Client: What surface does this antibody Fv cover on its target, a Pseudonocardia HTH arsR-type domain-containing protein?
The target sequence is: MHAPTRLSLLSLLSATDRIEFGLLRDGLALSDSALSKQLGILEEAGLVALERDGVGRGKRVRVRMTDSGRRTFDDHVAALQAIVRRGAPGPPSQSTSAS
The starting binder is: VH: EVQLVESGGGLIQPGGSLRLSCVVSGFTNSFPSVSWIRQAPGKGLEWVSVILNEWFTLYADSVKGRFTISRDSSQNTLYLQMNSLRAEDTAVYYCARLKSGGNAWGQGTLVTVSS VL: DIQMTQSPSPLSASVGDRVTITCQASQDITNYLNWYQQKPGKAPKLLIHDATTLEAGVPSRFSGSGSGTDFTFTISSLQPEDIATYYCQQYDIYPPTFGGGTKVEIK

Predicted complex (target, then binder):
């Protein structure tokens, strides 16, 4: 997965309240591990949240953009793009908390 | 506020095709995610389709393979191409932004599929 | 798909009555539930999101409660302008699904 696809992932999450992992995986044509890796990077940066529902058998992981992630994405697309390309945790120091 | 206006409804014979349009305005940043939702006369609401971005579309099972959702960002317009229409597709079709922050619905456009 | 079961349907009440509508989801949807009001010939209007949060401008006689699978919508004192059909709708997962509706009429 390269930076344009990762940015598309963030753009998609900004457009919806939440989406199941499996649906997101199939829509992006990714493997479980590839999507998990990308979501892990974004979760470490505080831009997405993974919500697990149901114990045991169901793979009911939901993915949504956090309030912080939504603000960051809306205001600083270029900064988000740089973060996801490098896989770095958190936004660059230039990212603002402006709302 | 986001405002939505549907058009393109009408009377069509079974097996025919029809294209609905939804013009979207009043958004501030990016083109919002908008769903098509239909309501058969005297019946409840049924979600039909959504386009989340240019490569990510979702459809109700009842319309998969027959309906295609698309958008033209340059004209702020969402489309629903309906092929192989059936009598059970008769409904008022709404375009709607279902997101809780900024929920909005158009006025609806009637599609009647009848011989 | 998550099935949403709504009751009662229909419902008749007098002006001033407390009206209660219930909605049951076929699986746990946490609090990802909307309530809509629809008047004849009009598009649905969102009244409540996240099960309990009133939309701006919605009169305080409307309220919602519940989480998980069981949800309640209440009109504390029915007014003539509240004659409408009410729908619950889940947005936990795609496809979003609607209850069958509750038509509220005046006796």
């Amino acid at each position: 997965m390269h930076a344009p696809t990762r940015l598309s992932l963030l753009s998609l999450l900004s457009a919806t309240d939440r989406i199941e992992f499996g649906l997101l995986r199939d829509g992006l044509a990714l493997s479980d591990s590839a999507l998990s890796k990308q979501l892990g990077i974004l979760e470490e940066a505080g831009l997405v949240a993974l919500e697990r529902d149901g114990v045991g058998r169901g793979k009911r992981v939901r993915v949504r953009m956090t309030d912080s992630g939504r603000r960051t994405f809306d205001d600083h697309v270029a900064a988000l793009q740089a973060i996801v390309r490098r896989g770095a945790p958190g936004p660059p120091s230039q990212s603002t908390s402006a709302s | 506020e986001v405002q939505l206006v549907e058009s393109g409804g009408g009377l069509i014979q079974p097996g025919g095709s029809l294209r609905l349009s939804c013009v979207v305005s009043g958004f501030t940043n990016s083109f919002p995610s908008v769903s098509w939702i239909r309501q058969a006369p005297g019946k409840g609401l049924e979600w039909v389709s959504v386009i989340l971005n240019e490569w990510f579309t979702l459809y109700a099972d009842s319309v998969k393979g027959r309906f295609t959702i698309s958008r033209d960002s340059s004209q702020n317009t969402l489309y629903l191409q309906m092929n192989s229409l059936r009598a059970e597709d008769t409904a008022v079709y709404y375009c709607a932004r279902l997101k809780s922050g900024g929920n909005a619905w158009g006025q609806g456009t009637l599609v009647t599929v009848s011989s | 798909d998550i099935q949403m079961t709504q009751s009662p349907s229909p419902l008749s009440a007098s002006v001033g009555d407390r009206v209660t509508i219930t909605c049951q989801a076929s699986q746990d949807i946490t609090n990802y539930l909307n309530w809509y009001q629809q008047k004849p010939g009009k598009a649905p209007k969102l009244l409540i999101h996240d099960a309990t949060t009133l939309e701006a401008g919605v009169p305080s006689r409307f309220s919602g409660s519940g989480s998980g699978t069981d949800f309640t919508f209440t009109i504390s004192s029915l007014q003539p302008e509240d004659i409408a059909t009410y729908y619950c709708q889940q947005y936990d997962i795609y496809p979003p699904t609607f209850g069958g509706g509750t038509k509220v009429e005046i006796k």

Consultant: It covers two helices, the loop between them and neighboring strands. All structures and binding outcomes here are computed, not measured. Binder residues carry HC (heavy chain) or LC (light chain), numbered sequentially along each chain; unprefixed residues are the target's.

Client: Are LC Gln27 to Ser, LC Tyr91 to Asp and LC Asp92 to Leu likely to make the binder stickier?

Consultant: No, likely far less sticky, and no reliable pose emerges. LC Gln27 and LC Tyr91 only graze the target, whereas LC Asp92 forms salt bridges with Arg18 and Arg62. Leucine cannot, which makes it a suspect, though three edits share the blame.

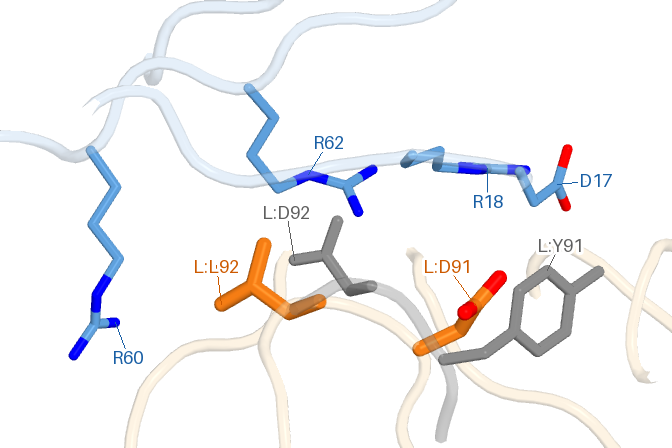
LC Asp92 to Leu and LC Tyr91 to Asp near Asp17, Arg18, Arg60 and Arg62, with old side chains gray, new ones orange and target residues blue. Throughout, dashed lines are the polar contacts of just the one model drawn; a bond that most other predictions lack is treated as absent in the text.

Client: Does LC Pro96 to Tyr represent an improvement?

Consultant: Yes, a predicted improvement, so this mutant becomes the incumbent, the design to beat. Proline makes no lasting contact, while tyrosine hydrogen-bonds to Thr16. Two hydrogen bonds elsewhere disappear, but HC Leu52 and HC Lys99 gain packing around Ala15, so the longer side chain may help seat the target's loop.

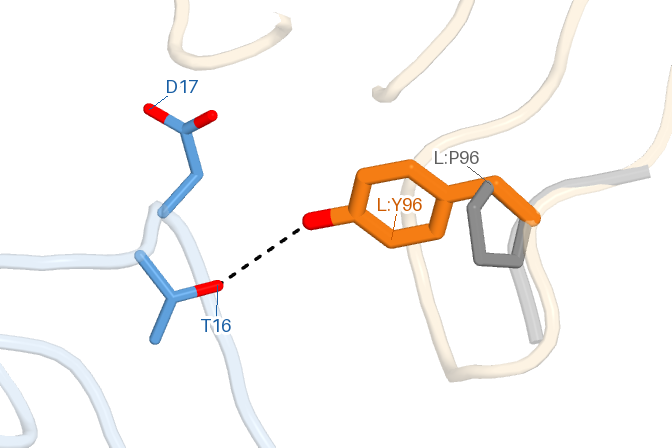
LC Pro96 to Tyr beside Thr16 and Asp17.

Client: Tell me whether HC Ser33 to Val, HC Phe56 to Val and LC Thr30 to Trp affect binding.

Consultant: They seem to: predicted binding weakens. HC Phe56 lies against Leu12, Ile19, Leu23 and Gly27; in the shifted pose, the smaller valine touches only Asp26. HC Val33 loses serine's hydrogen bond to the Ala15 backbone, and LC Trp30 trades one with Arg18 for packing on Glu51 and Arg52. Any of these could matter.

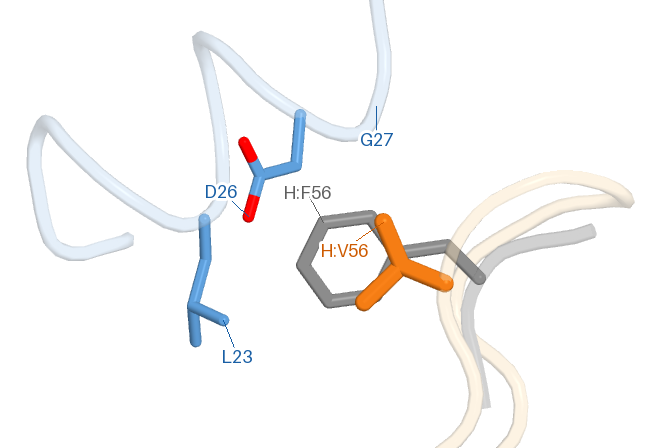
HC Phe56 to Val near Leu23, Asp26 and Gly27, with the old binder overlaid on the new pose.

Client: Which direction does binding move with HC Ser33 to Gly and HC Val34 to Met?

Consultant: Nowhere; the prediction stays flat, and the incumbent stands. Glycine hydrogen-bonds to Ala15 through its own backbone, apparently making serine's side chain unnecessary. Neither residue at HC 34 engages the target.

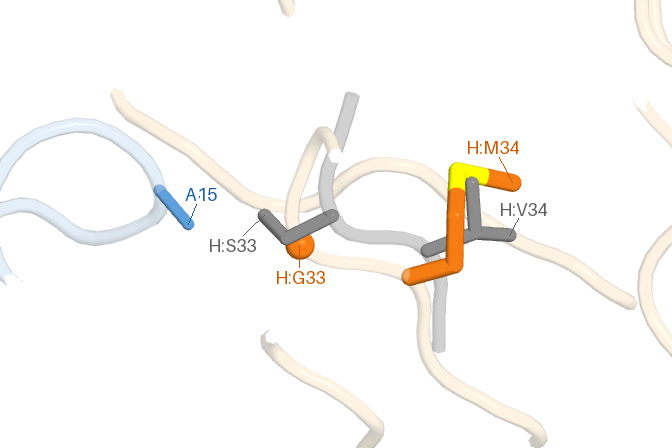
HC Ser33 to Gly and HC Val34 to Met, with Ala15.

Client: Is HC Glu54 to Asp likely to make it stickier?

Consultant: No, likely unchanged, so it isn't kept. The edit shortens an acidic side chain that has no steady target contact at either length.

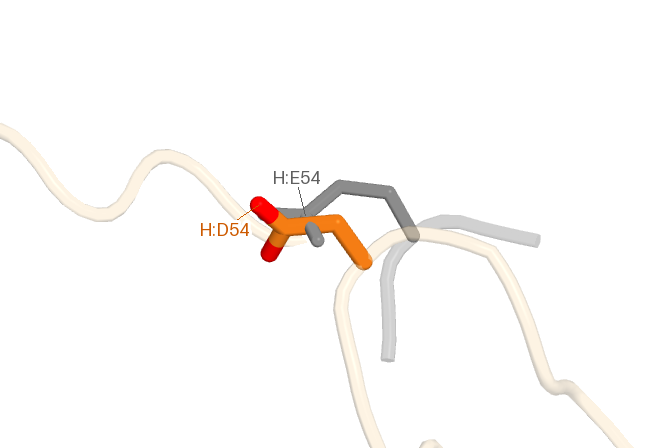
HC Glu54 to Asp, with no target residue close enough to draw.

Client: Is the mutant with HC Ser33 to Asp, LC Asp28 to Leu and LC Tyr96 to Trp an improvement?

Consultant: No, a large predicted regression. HC Asp33 still touches Ala15 but loses the hydrogen bond, and a charge may sit badly against that nonpolar residue. LC Trp96 gives up Thr16, while LC 28 only brushes Arg62 either way. HC Ser100 also loses its hydrogen bond to Asp17. No single culprit is isolated.

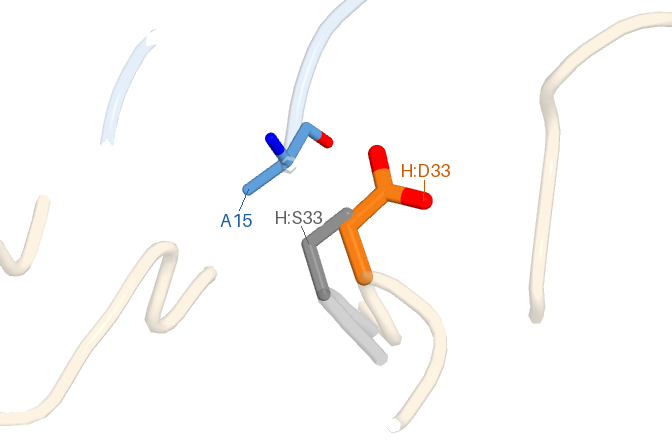
HC Ser33 to Asp beside Ala15.

Client: Does LC Asp92 to Gln alone affect binding?

Consultant: It seems to: predicted binding weakens sharply. The salt bridges to Arg18 and Arg62 give way to simple packing on Arg62. Glutamine is polar but neutral, so these arginines appear to want a negative charge.

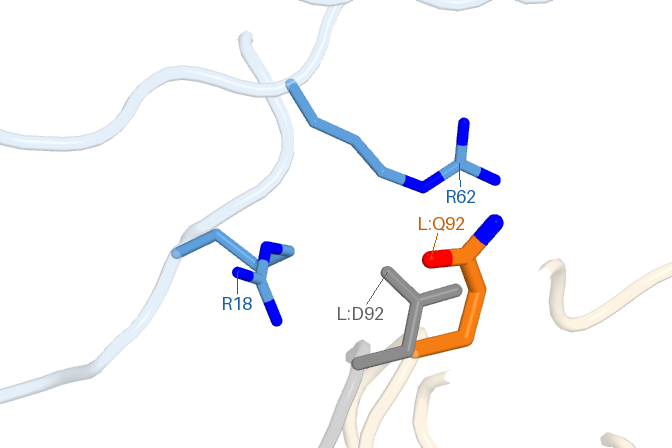
LC Asp92 to Gln with Arg18 and Arg62.

Client: Which way does binding move with HC Asn53 to Thr, HC Ser100 to Thr and LC Ile93 to Leu?

Consultant: Upward in the prediction, and all three enter the incumbent. HC Thr53 rests on Leu12, which asparagine hardly reaches. HC Thr100 retains serine's hydrogen bonds to Asp17, and LC Leu93 adds Arg62 to its contact with Glu20. The pose shifts, bringing HC Phe56 onto Leu24 but breaking the LC Tyr96 bond to Thr16. Snugger packing may explain the gain, though the credit can't be divided.

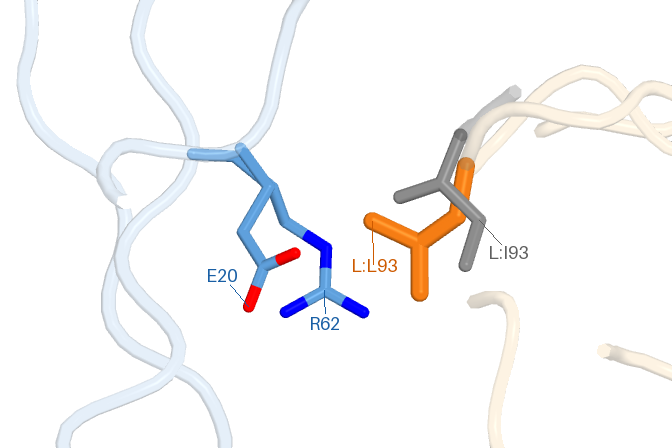
LC Ile93 to Leu with Glu20 and Arg62.

Client: Are HC Ser33 to Arg, HC Leu58 to Tyr and LC Asp28 to Val likely to make it stickier?

Consultant: No, likely far less sticky, with no dependable pose to inspect. In the incumbent, HC Ser33 sits against Ala15 and HC Leu58 against Leu23, so bulkier replacements could crowd both. LC Asp28 only skims Arg62.

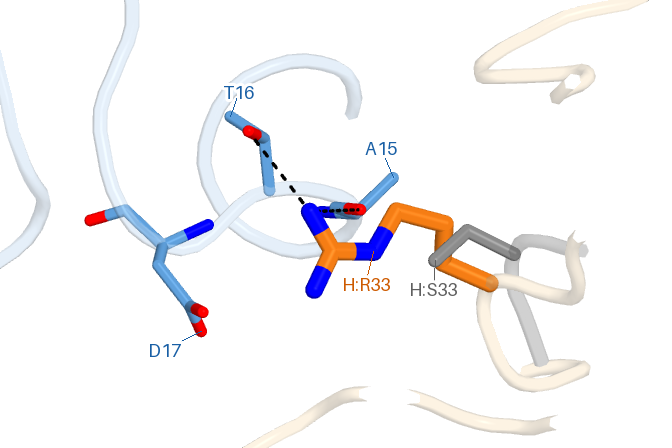
HC Ser33 to Arg near Ala15, Thr16 and Asp17.

Client: Does HC Phe56 to Trp represent an improvement?

Consultant: No, a large predicted regression. Tryptophan keeps Leu12, Ile19, Leu24 and Gly27 and adds Leu23, but the pose moves. HC Ser33 loses its hydrogen bond to Ala15, and HC Leu52 leaves Ala15 and Thr16. The bigger ring plausibly levers its neighbors off the loop.

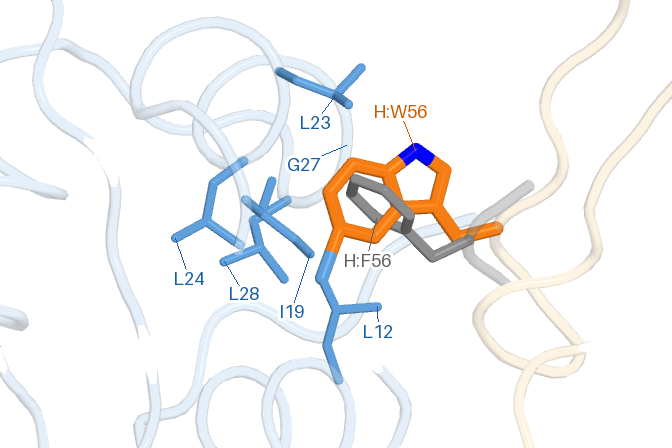
HC Phe56 to Trp among Leu12, Ile19, Leu23, Leu24, Gly27 and Leu28.

Client: Tell me whether HC Leu98 to Tyr and LC Tyr32 to Trp affect binding.

Consultant: They seem to: modeled binding weakens greatly. LC Tyr32 hydrogen-bonds to Arg18 and Glu51, whereas tryptophan merely lies against Asp17, Arg18 and Arg64. HC 98 loses its faint touch on Asp17, and the shifted pose takes HC Phe56 off Ile19 and Leu24. Either enlargement could be responsible.

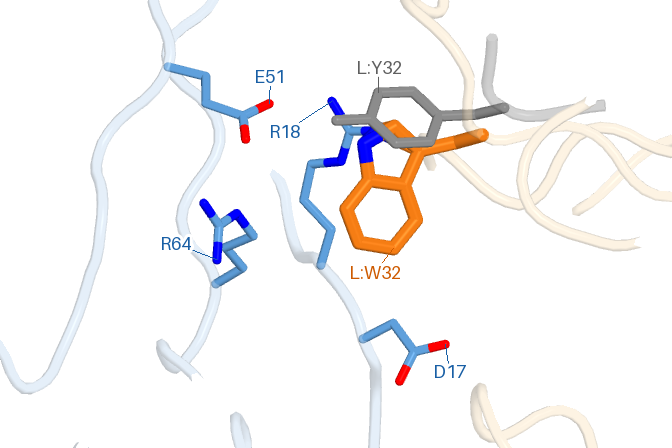
LC Tyr32 to Trp with Asp17, Arg18, Glu51 and Arg64.

Client: Where does binding go with HC Ser33 to Gly and LC Tyr91 to Asp?

Consultant: Upward, by prediction, and both join the incumbent. LC Tyr91 leans on Asp17; aspartate instead gains a salt bridge and a backbone hydrogen bond with Arg18, despite the like charge of Asp17 nearby. HC Gly33 hardly touches Ala15, and the pose shifts, settling LC Tyr32 against Glu51 and Arg62. Glycine's earlier neutral showing hints that LC 91 matters more, but neither edit is isolated.

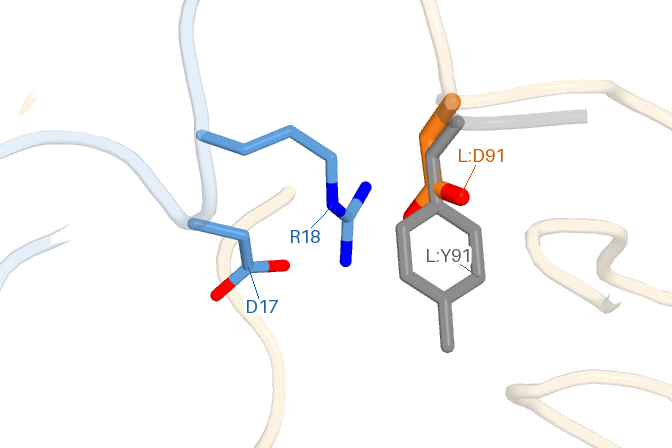
LC Tyr91 to Asp with Asp17 and Arg18.

Client: Is LC Asp91 to Gln likely to make it stickier?

Consultant: No, likely unchanged, so aspartate stays. Glutamine forfeits the Arg18 salt bridge, keeps the backbone hydrogen bond and replaces repulsion from Asp17 with a hydrogen bond. Those effects may cancel; charge appears optional here.

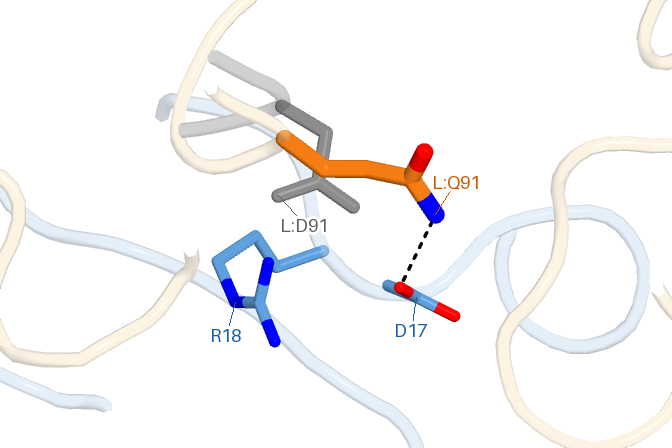
LC Asp91 to Gln with Asp17 and Arg18.

Client: Is the LC Asp92 to Trp mutant an improvement?

Consultant: No, a predicted regression. Aspartate now pairs with Arg60 and Arg62, while tryptophan only rests on Arg62. A new salt bridge between HC Lys99 and Asp17 apparently fails to compensate. As with glutamine, the missing charge is the likely cause.

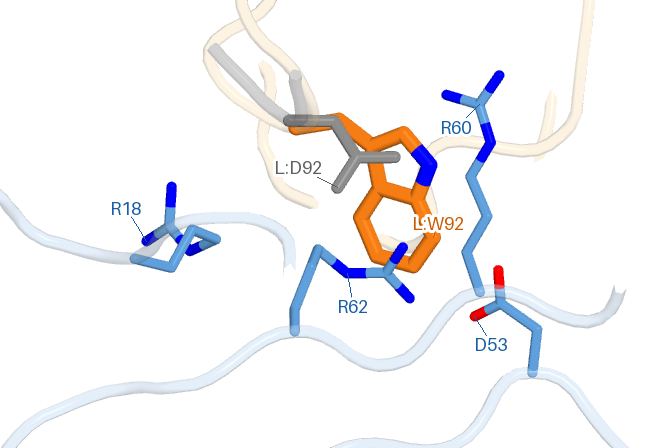
LC Asp92 to Trp near Arg18, Asp53, Arg60 and Arg62.

Client: Do LC Tyr32 to Phe, LC Asp91 to Glu and LC Leu93 to Pro affect binding?

Consultant: They seem to: computed binding weakens. Without the hydroxyl, LC Phe32 loses Glu51, though it still contacts Arg18 and Arg62. LC Pro93 keeps Glu20 but drops Arg60. LC Glu91 reproduces aspartate's contacts, so the other two edits are likelier causes.

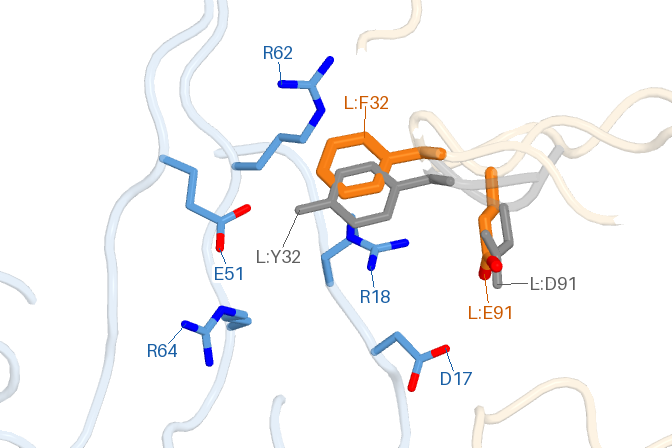
LC Tyr32 to Phe and LC Asp91 to Glu near Asp17, Arg18, Glu51, Arg62 and Arg64.

Client: Which direction does binding move with HC Leu52 to Tyr, LC Tyr32 to Glu and LC Leu93 to Tyr?

Consultant: Steeply downward in the prediction, with no trustworthy pose. HC Leu52 nestles among Leu12, Ala15 and Thr16, where tyrosine may not fit. LC Glu32 would put an acid near Glu51, and LC Tyr93 adds bulk by Glu20 and Arg60. These remain guesses from the incumbent's contacts.

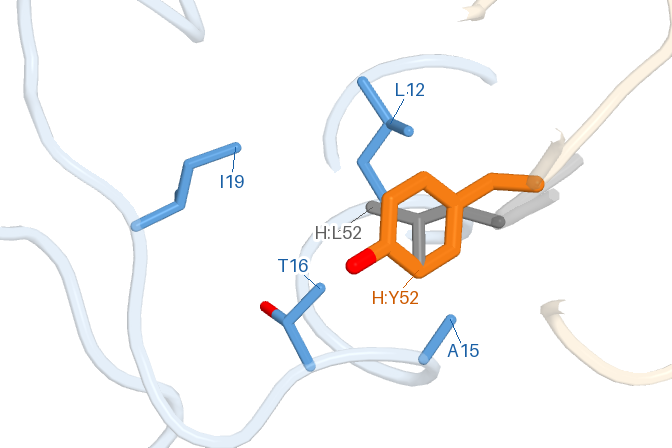
HC Leu52 to Tyr near Leu12, Ala15, Thr16 and Ile19.

Client: Is HC Trp55 to Gln likely to make it stickier?

Consultant: No, likely unchanged, and tryptophan stays. Its ring covers Ser8, Leu12 and Leu28, while glutamine holds no steady contact. The contacts don't explain why that loss costs so little.

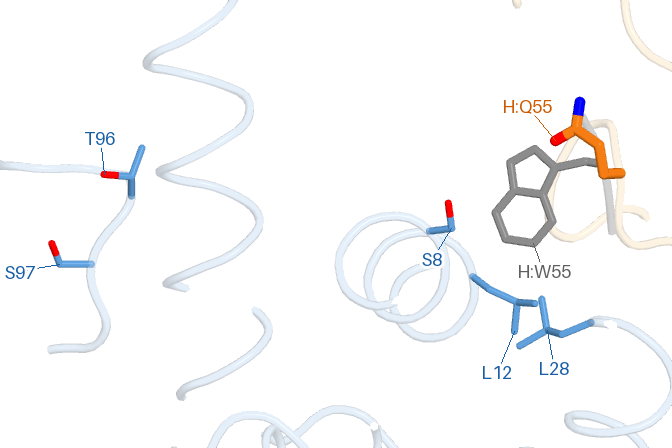
HC Trp55 to Gln near Ser8, Leu12 and Leu28.

Client: Which design comes out best overall?

Consultant: The incumbent, predicted to bind far better than the start, with a confidently modeled interface. It carries HC Gly33, HC Thr53, HC Thr100, LC Asp91, LC Leu93 and LC Tyr96.
Its sequence is: VH: EVQLVESGGGLIQPGGSLRLSCVVSGFTNSFPGVSWIRQAPGKGLEWVSVILTEWFTLYADSVKGRFTISRDSSQNTLYLQMNSLRAEDTAVYYCARLKTGGNAWGQGTLVTVSS VL: DIQMTQSPSPLSASVGDRVTITCQASQDITNYLNWYQQKPGKAPKLLIHDATTLEAGVPSRFSGSGSGTDFTFTISSLQPEDIATYYCQQDDLYPYTFGGGTKVEIK

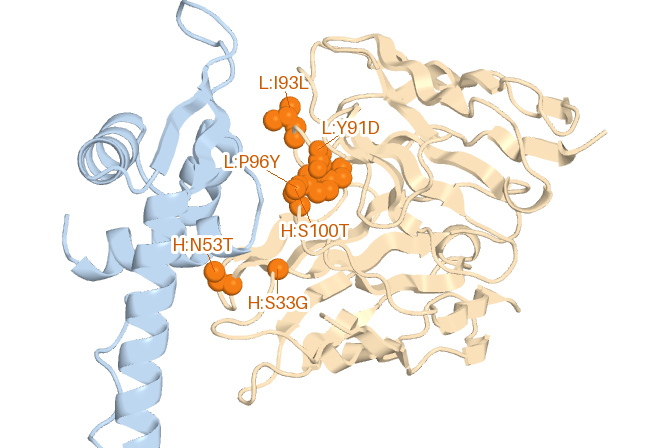
The final complex, with the target pale blue, the binder pale orange and side chains that differ from the start as orange spheres.

Client: So what does this target want from a binder?

Consultant: The predictions favor nonpolar packing on the helices and polar partners for the loop and arginines. The clearest preferences are aspartate at LC 92, facing Arg60 and Arg62, and phenylalanine at HC 56, against Leu12, Ile19, Leu24 and Gly27. Leucines at HC 52 and HC 58 extend that packing, while HC Trp55 appears replaceable.

Around the loop, they favor glycine or serine at HC 33 beside Ala15, a hydroxyl side chain at HC 100 for Asp17, and aspartate or glutamine at LC 91. Tyrosine beats proline at LC 96, although its Thr16 hydrogen bond doesn't persist. The best design also keeps LC Tyr32 bonded to Glu51 and LC Tyr94 to Thr16, with LC Leu93 against Glu20.

Avoid neutralizing LC 92 or enlarging HC 56. Be wary, too, of shrinking HC 56, adding bulk at HC 33 or HC 52, or replacing LC Tyr32, though that evidence comes only from combined edits.